Minibinder design against charged multivesicular body protein 1b

The binder covered a long, helical face of charged multivesicular body protein 1b, an ESCRT-III protein. Leucine, valine and methionine side chains ran down the middle of this face, bordered by polar and charged residues. Nothing here was measured: every structure and effect is a computed prediction.

Target sequence: MGNEMSSTAMEKHLFNLKFAVKELERNSKRCEKEEKQEKAKTKQAIQKGNMEVARIHAENAIRQKNQSLNYLRMSARVDAVASKVQSAVTTRKVTNSMAGVVKAMDAAMKSMNLEKFQM

Starting binder: SRRKLFKFIRRELMKVALQLLASSSSSDEDDDEEVEEVLEAIVSTLAEIAEFAGDEDGDDDDDDEEEEEDEIRMIMMMLERWRRRRRRRRRR

Computed backbone of the complex, before any changes:
């Protein structure tokens, strides 16, 4: 329990990073939905002859597209880091398990007066 | 909320980096190389979060910017100390 506290904390941070990846993706999709809405308002304004209103909505659509892309790029970067962290955590668990086995074997050999046992 | 999300991500990345630095006293060179790659990726991502936050807006909360710079500086210092300890274990 106590010896695994750092591993458990790392798994919590990894979960939080993966949660943030999903939140970034949700924000990207929300911006995409808002872009589509602004494009529709642009078309409606043009049809009514309200060209200045159409320009405002077109500018808003561009802003939403750029925000969507920014969220998507950051999501990909955080996800890549989370994957690298997951791999490192998995490798360290395996390594620590083997180190524990080696340490137990060393202790057993020392209690057996190891100099005659080994070469 | 965009600022809150990026602050959350920054804090979690820092916690991961600090934990990796604290637990990386292993003598296994292969594990150290993988850990170094992850730490470098974290530092690079923190720099990009700072860039995205700077692009966002007319946010006039300078305390958040100073805290972010101090946190990144701290991680970079700890990474450099970790690299020096790693070189000493290799007996250079």
């Amino acid at each position: 329990m106590g010896n695994e506290m750092s591993s458990t904390a790392m798994e919590k941070h990894l979960f939080n990073l993966k949660f943030a990846v999903k939140e970034l993706e949700r924000n990207s999709k929300r911006c995409e939905k808002e872009e589509k809405q602004e494009k529709a308002k642009t078309k409606q304004a043009i049809q009514k002859g309200n060209m200045e209103v159409a320009r405002i909505h077109a500018e808003n659509a561009i802003r939403q597209k750029n925000q969507s892309l920014n969220y998507l790029r950051m999501s990909a970067r955080v996800d890549a880091v989370a994957s690298k962290v997951q791999s490192a955590v998995t490798t360290r668990k395996v390594t620590n398990s083997m180190a524990g086995v080696v340490k137990a074997m060393d202790a057993a050999m020392k209690s057996m007066n190891l100099e005659k046992f080994q070469m | 909320s965009r600022r809150k999300l990026f602050k959350f991500i920054r804090r979690e990345l820092m916690k991961v980096a600090l934990q990796l630095l604290a637990s990386s006293s292993s003598s296994d060179e292969d594990d150290d190389e993988e850990v170094e790659e992850v730490l470098e990726a974290i530092v690079s991502t923190l720099a990009e979060i700072a860039e995205f936050a700077g692009d966002e807006d007319g946010d006039d909360d300078d305390d958040d910017e100073e805290e972010e710079e101090d946190e990144i500086r701290m991680i970079m210092m700890m990474l450099e100390r970790w690299r020096r300890r790693r070189r000493r274990r290799r007996r250079r």

The binder's first helix lay along the target from Met10 to Leu24, and its second ran beside target Met74 to Ala88. Each variant was built on the baseline, the best design up to that point, and compared with it. All mutations were in the binder.

The first variant, with glutamine in place of Leu13, phenylalanine in place of Gln19 and leucine in place of Ile49, was predicted to bind worse. Phe19 reached more of the target and Leu49 kept target Met74, but Gln13 only grazed target Leu17, where leucine had packed. A polar amide probably suited that nonpolar spot poorly.

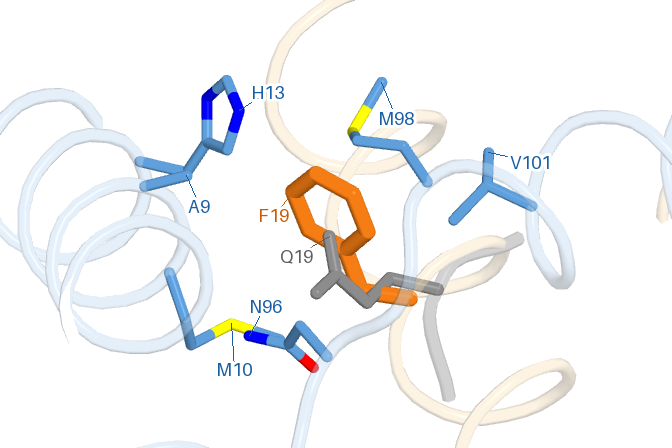
Phenylalanine in place of Gln19 near target Met10, His13 and Val101, with old side chains gray, new ones orange and target residues blue. Only one of the repeated predictions is pictured each time, with dashes for its possible hydrogen bonds; only those that persist from model to model count as bonds in the text.

Threonine in place of Ser24, alanine in place of Glu34 and methionine in place of Ile49 left predicted binding about the same. Position 34 gave up its hydrogen bonds to target Ser87 and Ala88, which suggested they were dispensable. Met49 still rested on target Met74.

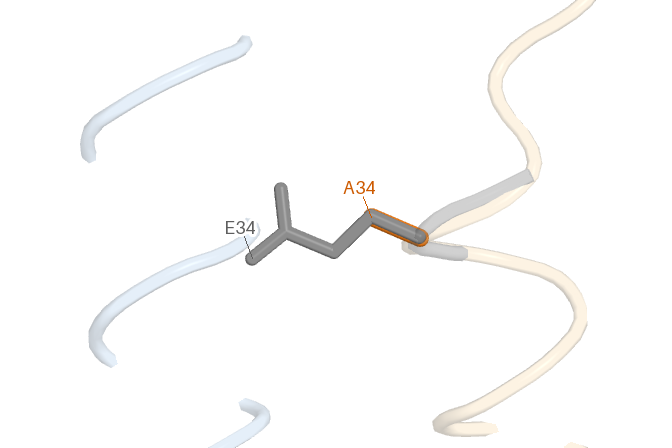
Alanine in place of Glu34, with no target residue near enough to draw.

With alanine in place of both Glu34 and Val38, and methionine in place of Phe52, the predicted effect was positive. The alanines lay against target Lys84, Val85 and Ala88, while Met52 packed on target Asn70, which phenylalanine had only brushed. Smaller or more flexible side chains may have seated the second helix more comfortably. This variant became the baseline.

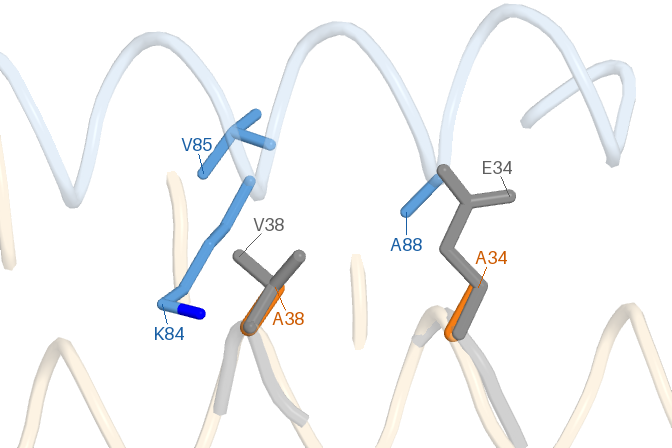
Alanine in place of Glu34 and Val38, beside target Lys84, Val85 and Ala88.

Glutamine in place of Ser26, glycine in place of Ile42 and valine in place of Met78 made a variant predicted to bind far worse. Val78 kept target Ala108 but lost target Ala104. Ile42 had touched the target only lightly, so glycine may instead have cost helix stability or support within the binder.

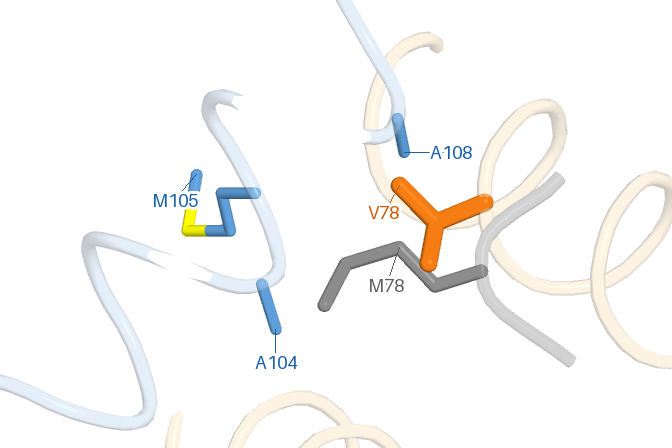
Valine in place of Met78, near target Ala104, Met105 and Ala108.

Serine in place of Lys15, isoleucine in place of Val16 and leucine in place of Gln19 had a neutral predicted effect. Ile16 added target Leu17 to its neighbors, and Leu19 traded a hydrogen bond with target His13 for packing on target Asn96 and Val101. The extra packing brought no net gain.

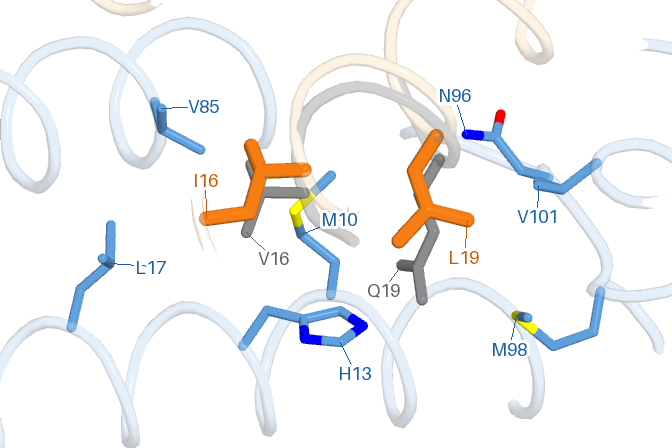
Leucine in place of Gln19 and isoleucine in place of Val16, near target Met10, His13 and Leu17.

Leucine in place of Phe6, arginine in place of Phe8 and serine in place of Glu48 also changed little in predicted binding. Leu6 lost the ring's contacts with target Leu24, Tyr71 and Met74. Ser48 replaced salt bridges to target Arg73 and Arg77 with a hydrogen bond to the latter. Arg8 formed a salt bridge with target Glu23, perhaps offsetting these losses.

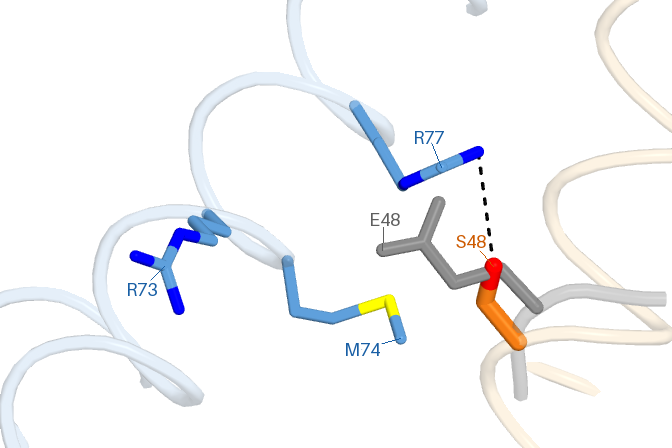
Serine in place of Glu48, beside target Arg73, Met74 and Arg77.

The predicted effect of glutamate in place of Phe6, asparagine in place of Leu18 and phenylalanine in place of Met77 was negative. Glu6 brought a charge against target Met74 and lost the ring's other partners. Asn18 let go of target Val101 and Met105, and Phe77 of target Ser111 and Met112. Any of these packing losses could have contributed.

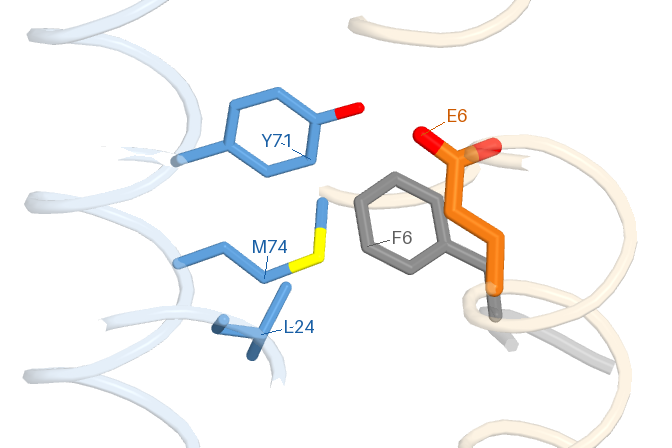
Glutamate in place of Phe6, near target Leu24, Tyr71 and Met74.

A variant with tryptophan in place of both Leu13 and Arg89, and aspartate in place of Trp82, was predicted to bind much worse. Trp13 touched target Val78, Ala82 and Val85 as well as leucine's partners, but the binder shifted and its Glu12 lost a hydrogen bond to target Asn16. The ring may have been too bulky. The other two positions had little target contact before or after.

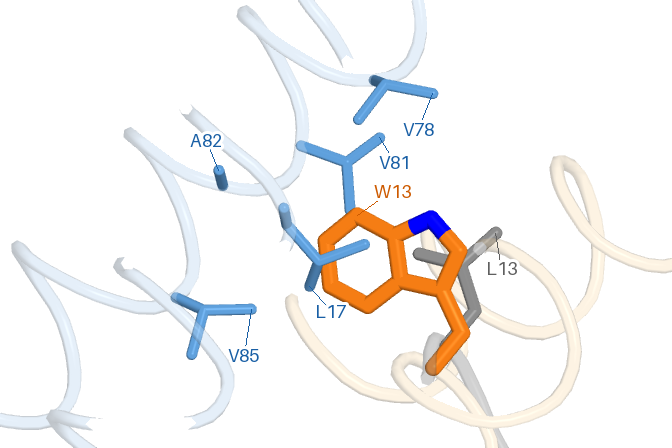
Tryptophan in place of Leu13, among target Leu17, Val78, Val81 and Val85.

Valine in place of Phe6, glycine in place of Ala34 and arginine in place of Glu37 had a strongly negative predicted effect. Val6 made no lasting contact, and the binder moved, taking Gly34 off target Ala88 and bringing Arg37 to target Phe19. Leucine had lost the same contacts at position 6 without a net cost, so helix weakening by glycine or repulsion from target Lys84 seemed likelier causes.

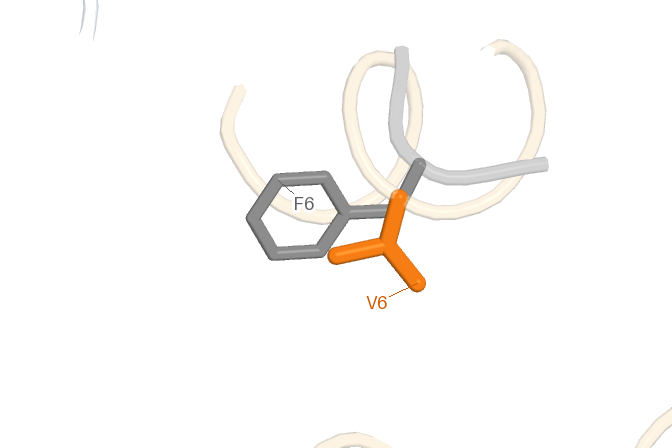
Valine in place of Phe6, with no target residue within drawing range.

Predicted binding held roughly level with leucine in place of Gln19, aspartate in place of Glu36 and alanine in place of Met78. Leu19 packed on target Ala9, Met10 and Val101, and position 36 stayed clear of the target. Ala78 lost most of methionine's contact, suggesting that this loss had not driven the earlier drop with valine.

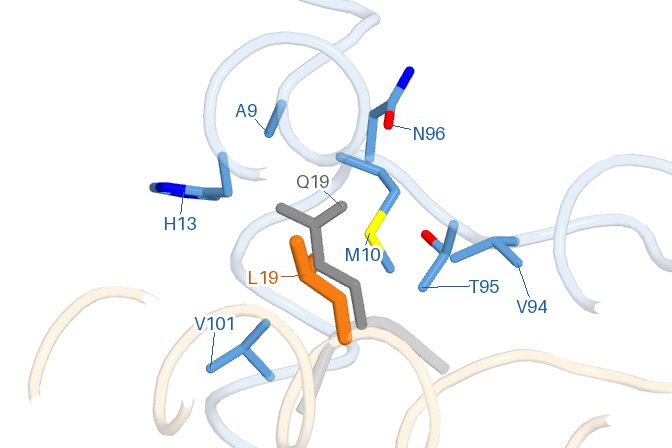
Leucine in place of Gln19, near target Ala9, Met10 and Val101.

Valine in place of Asp31, alanine in place of Ser44 and arginine in place of Glu48 gave a design predicted to bind better. The binder shifted, Val31 extended its packing from target Thr91 and Arg92 to Thr95, and binder Asp28 hydrogen-bonded to that threonine. Ala44, like serine, only skimmed target Arg77. Arg48 kept its packing but replaced the salt bridges with a like charge near target Arg77, so the gain more plausibly arose around Val31. These mutations joined the baseline.

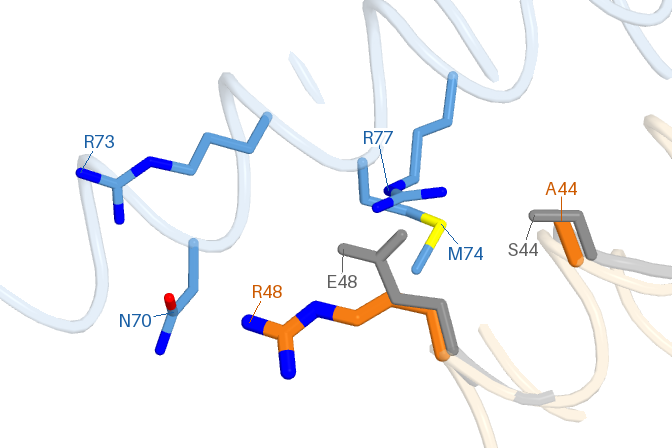
Arginine in place of Glu48 and alanine in place of Ser44, near target Arg73, Met74 and Arg77.

With histidine in place of Leu5 and valine in place of both Ala41 and Ala44, the design was predicted to bind far worse. His5 lost leucine's packing on target Glu23 and Leu24, and neighboring Phe6 came away from target Leu24 and Tyr71. Val41 moved from target Lys84 to Val81. A loosened first helix could explain this, as could valine's modest helix preference in the second.

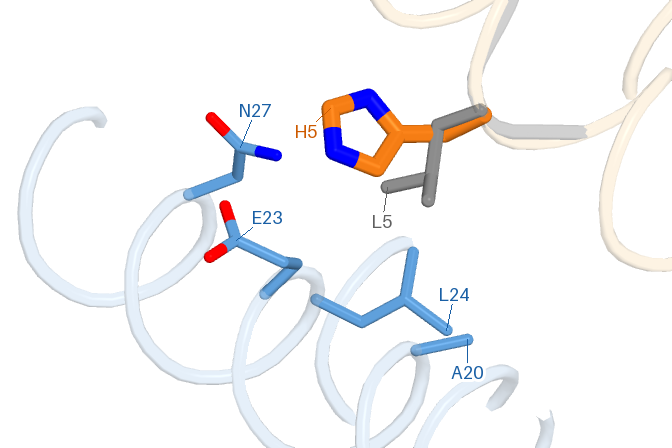
Histidine in place of Leu5, near target Glu23, Leu24 and Asn27.

Glutamate in place of Leu5, isoleucine in place of Val31 and glycine in place of Ala38 had a negative predicted effect. Glu5 hydrogen-bonded to target Asn27, but exchanged leucine's packing for likely repulsion from target Glu23. Gly38 nearly lost touch with target Lys84 and Val85, while Ile31 kept valine's partners.

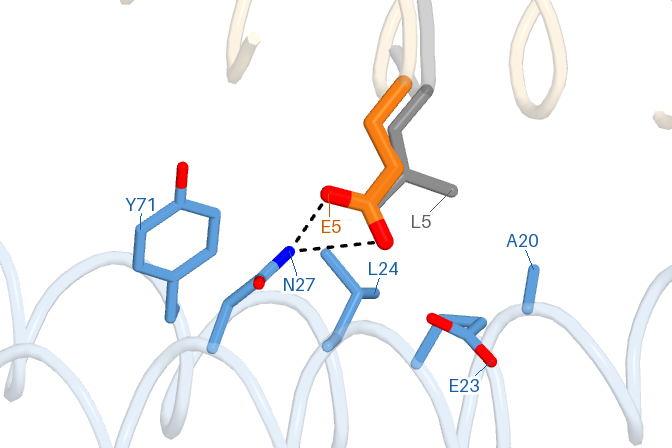
Glutamate in place of Leu5, near target Glu23, Leu24 and Asn27.

The variant carrying tryptophan in place of both Leu13 and Ala41, and histidine in place of Asp28, was predicted to bind worse. Both rings touched more target residues, yet the hydrogen bonds from binder positions 12 and 28 to target Asn16 and Thr95 disappeared. Bulk around target Val81 may have disturbed the fit.

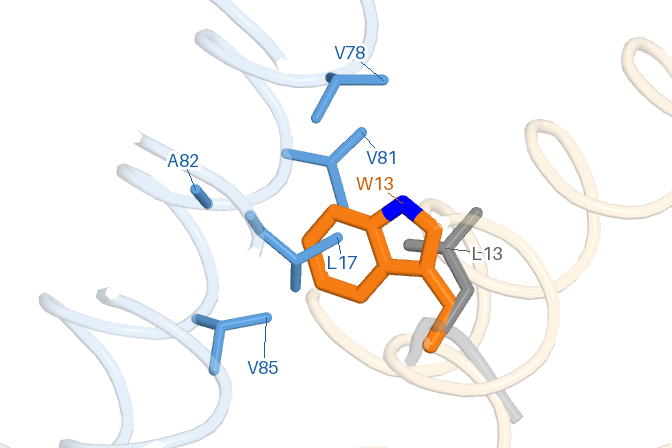
Tryptophan in place of Leu13, surrounded by target Leu17, Val78, Val81 and Val85.

Threonine in place of both Glu12 and Val16, with aspartate in place of Gln19, made little predicted difference. Thr12 kept its packing without glutamate's hydrogen bonds to target His13 and Asn16. Positions 16 and 19 left target Met10, and Asp19 hydrogen-bonded to target His13, possibly in compensation.

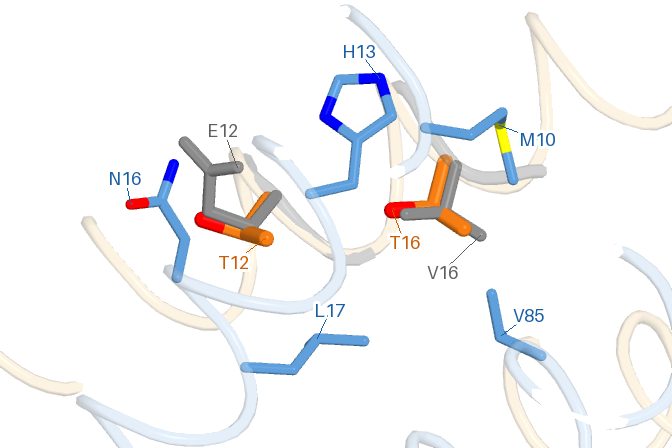
Threonine in place of Val16 and Glu12, near target His13, Asn16 and Leu17.

For aspartate in place of Glu12, methionine in place of Val31 and alanine in place of Ile42, the predicted effect was strongly negative. Asp12 lost the hydrogen bond to target Asn16, but so had threonine. More tellingly, Met31 left target Thr91, Arg92 and Thr95, and Ala42 scarcely reached target Val81, where isoleucine had packed.

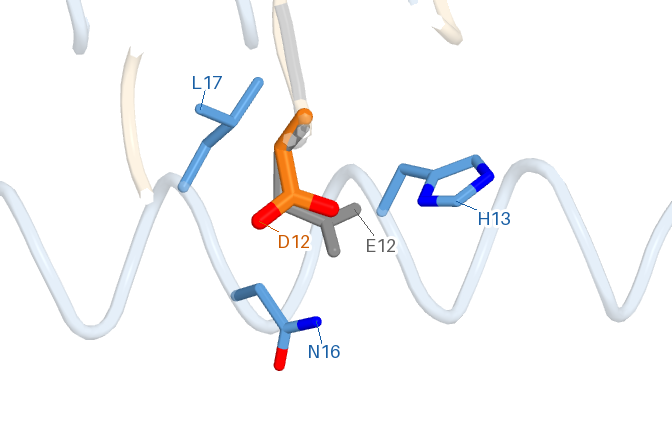
Aspartate in place of Glu12, beside target His13, Asn16 and Leu17.

Threonine in place of Glu12, proline in place of Asp28 and glutamate in place of Ala47 were together predicted to leave binding about unchanged. Thr12 packed on target His13 and Leu17, and Pro28 on target Thr95, both without the former hydrogen bonds, which therefore seemed optional. Position 47 stayed off the target.

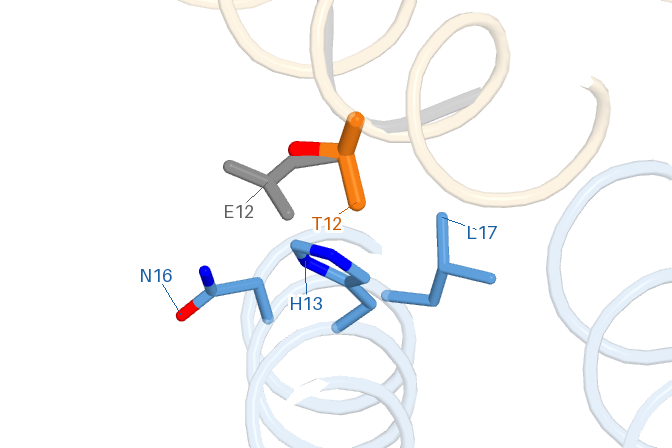
Threonine in place of Glu12, beside target His13, Asn16 and Leu17.

The best design was the last baseline, carrying Val31, Ala34, Ala38, Ala44, Arg48 and Met52. It was predicted to bind better than the start, with a confidently modelled interface.

Final binder: SRRKLFKFIRRELMKVALQLLASSSSSDEDVDEAVEEALEAIVATLARIAEMAGDEDGDDDDDDEEEEEDEIRMIMMMLERWRRRRRRRRRR

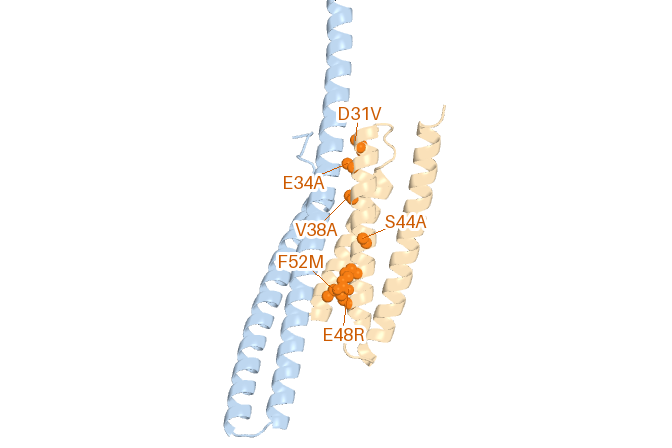
The final complex, with the target pale blue, the binder pale orange and side chains that differ from the start as orange spheres.

Because mutations came in groups, preferences at single positions remained inferences. The predictions favored medium-sized nonpolar side chains along the interface: binder Leu5 against target Leu24, Leu13 against target Leu17 and Val81, Ile42 beside target Val81, and Val31 against target Thr91, Arg92 and Thr95. They favored alanine at binder positions 34, 38 and 41, close to target Lys84, Val85 and Ala88. Binder positions 12, 19, 28 and 48 accepted side chains that gave up hydrogen bonds or salt bridges. The changes to avoid, by these predictions, were polar residues at binder positions 5 and 13, tryptophan near target Val81, a smaller side chain at binder position 42, and glycine in the second helix.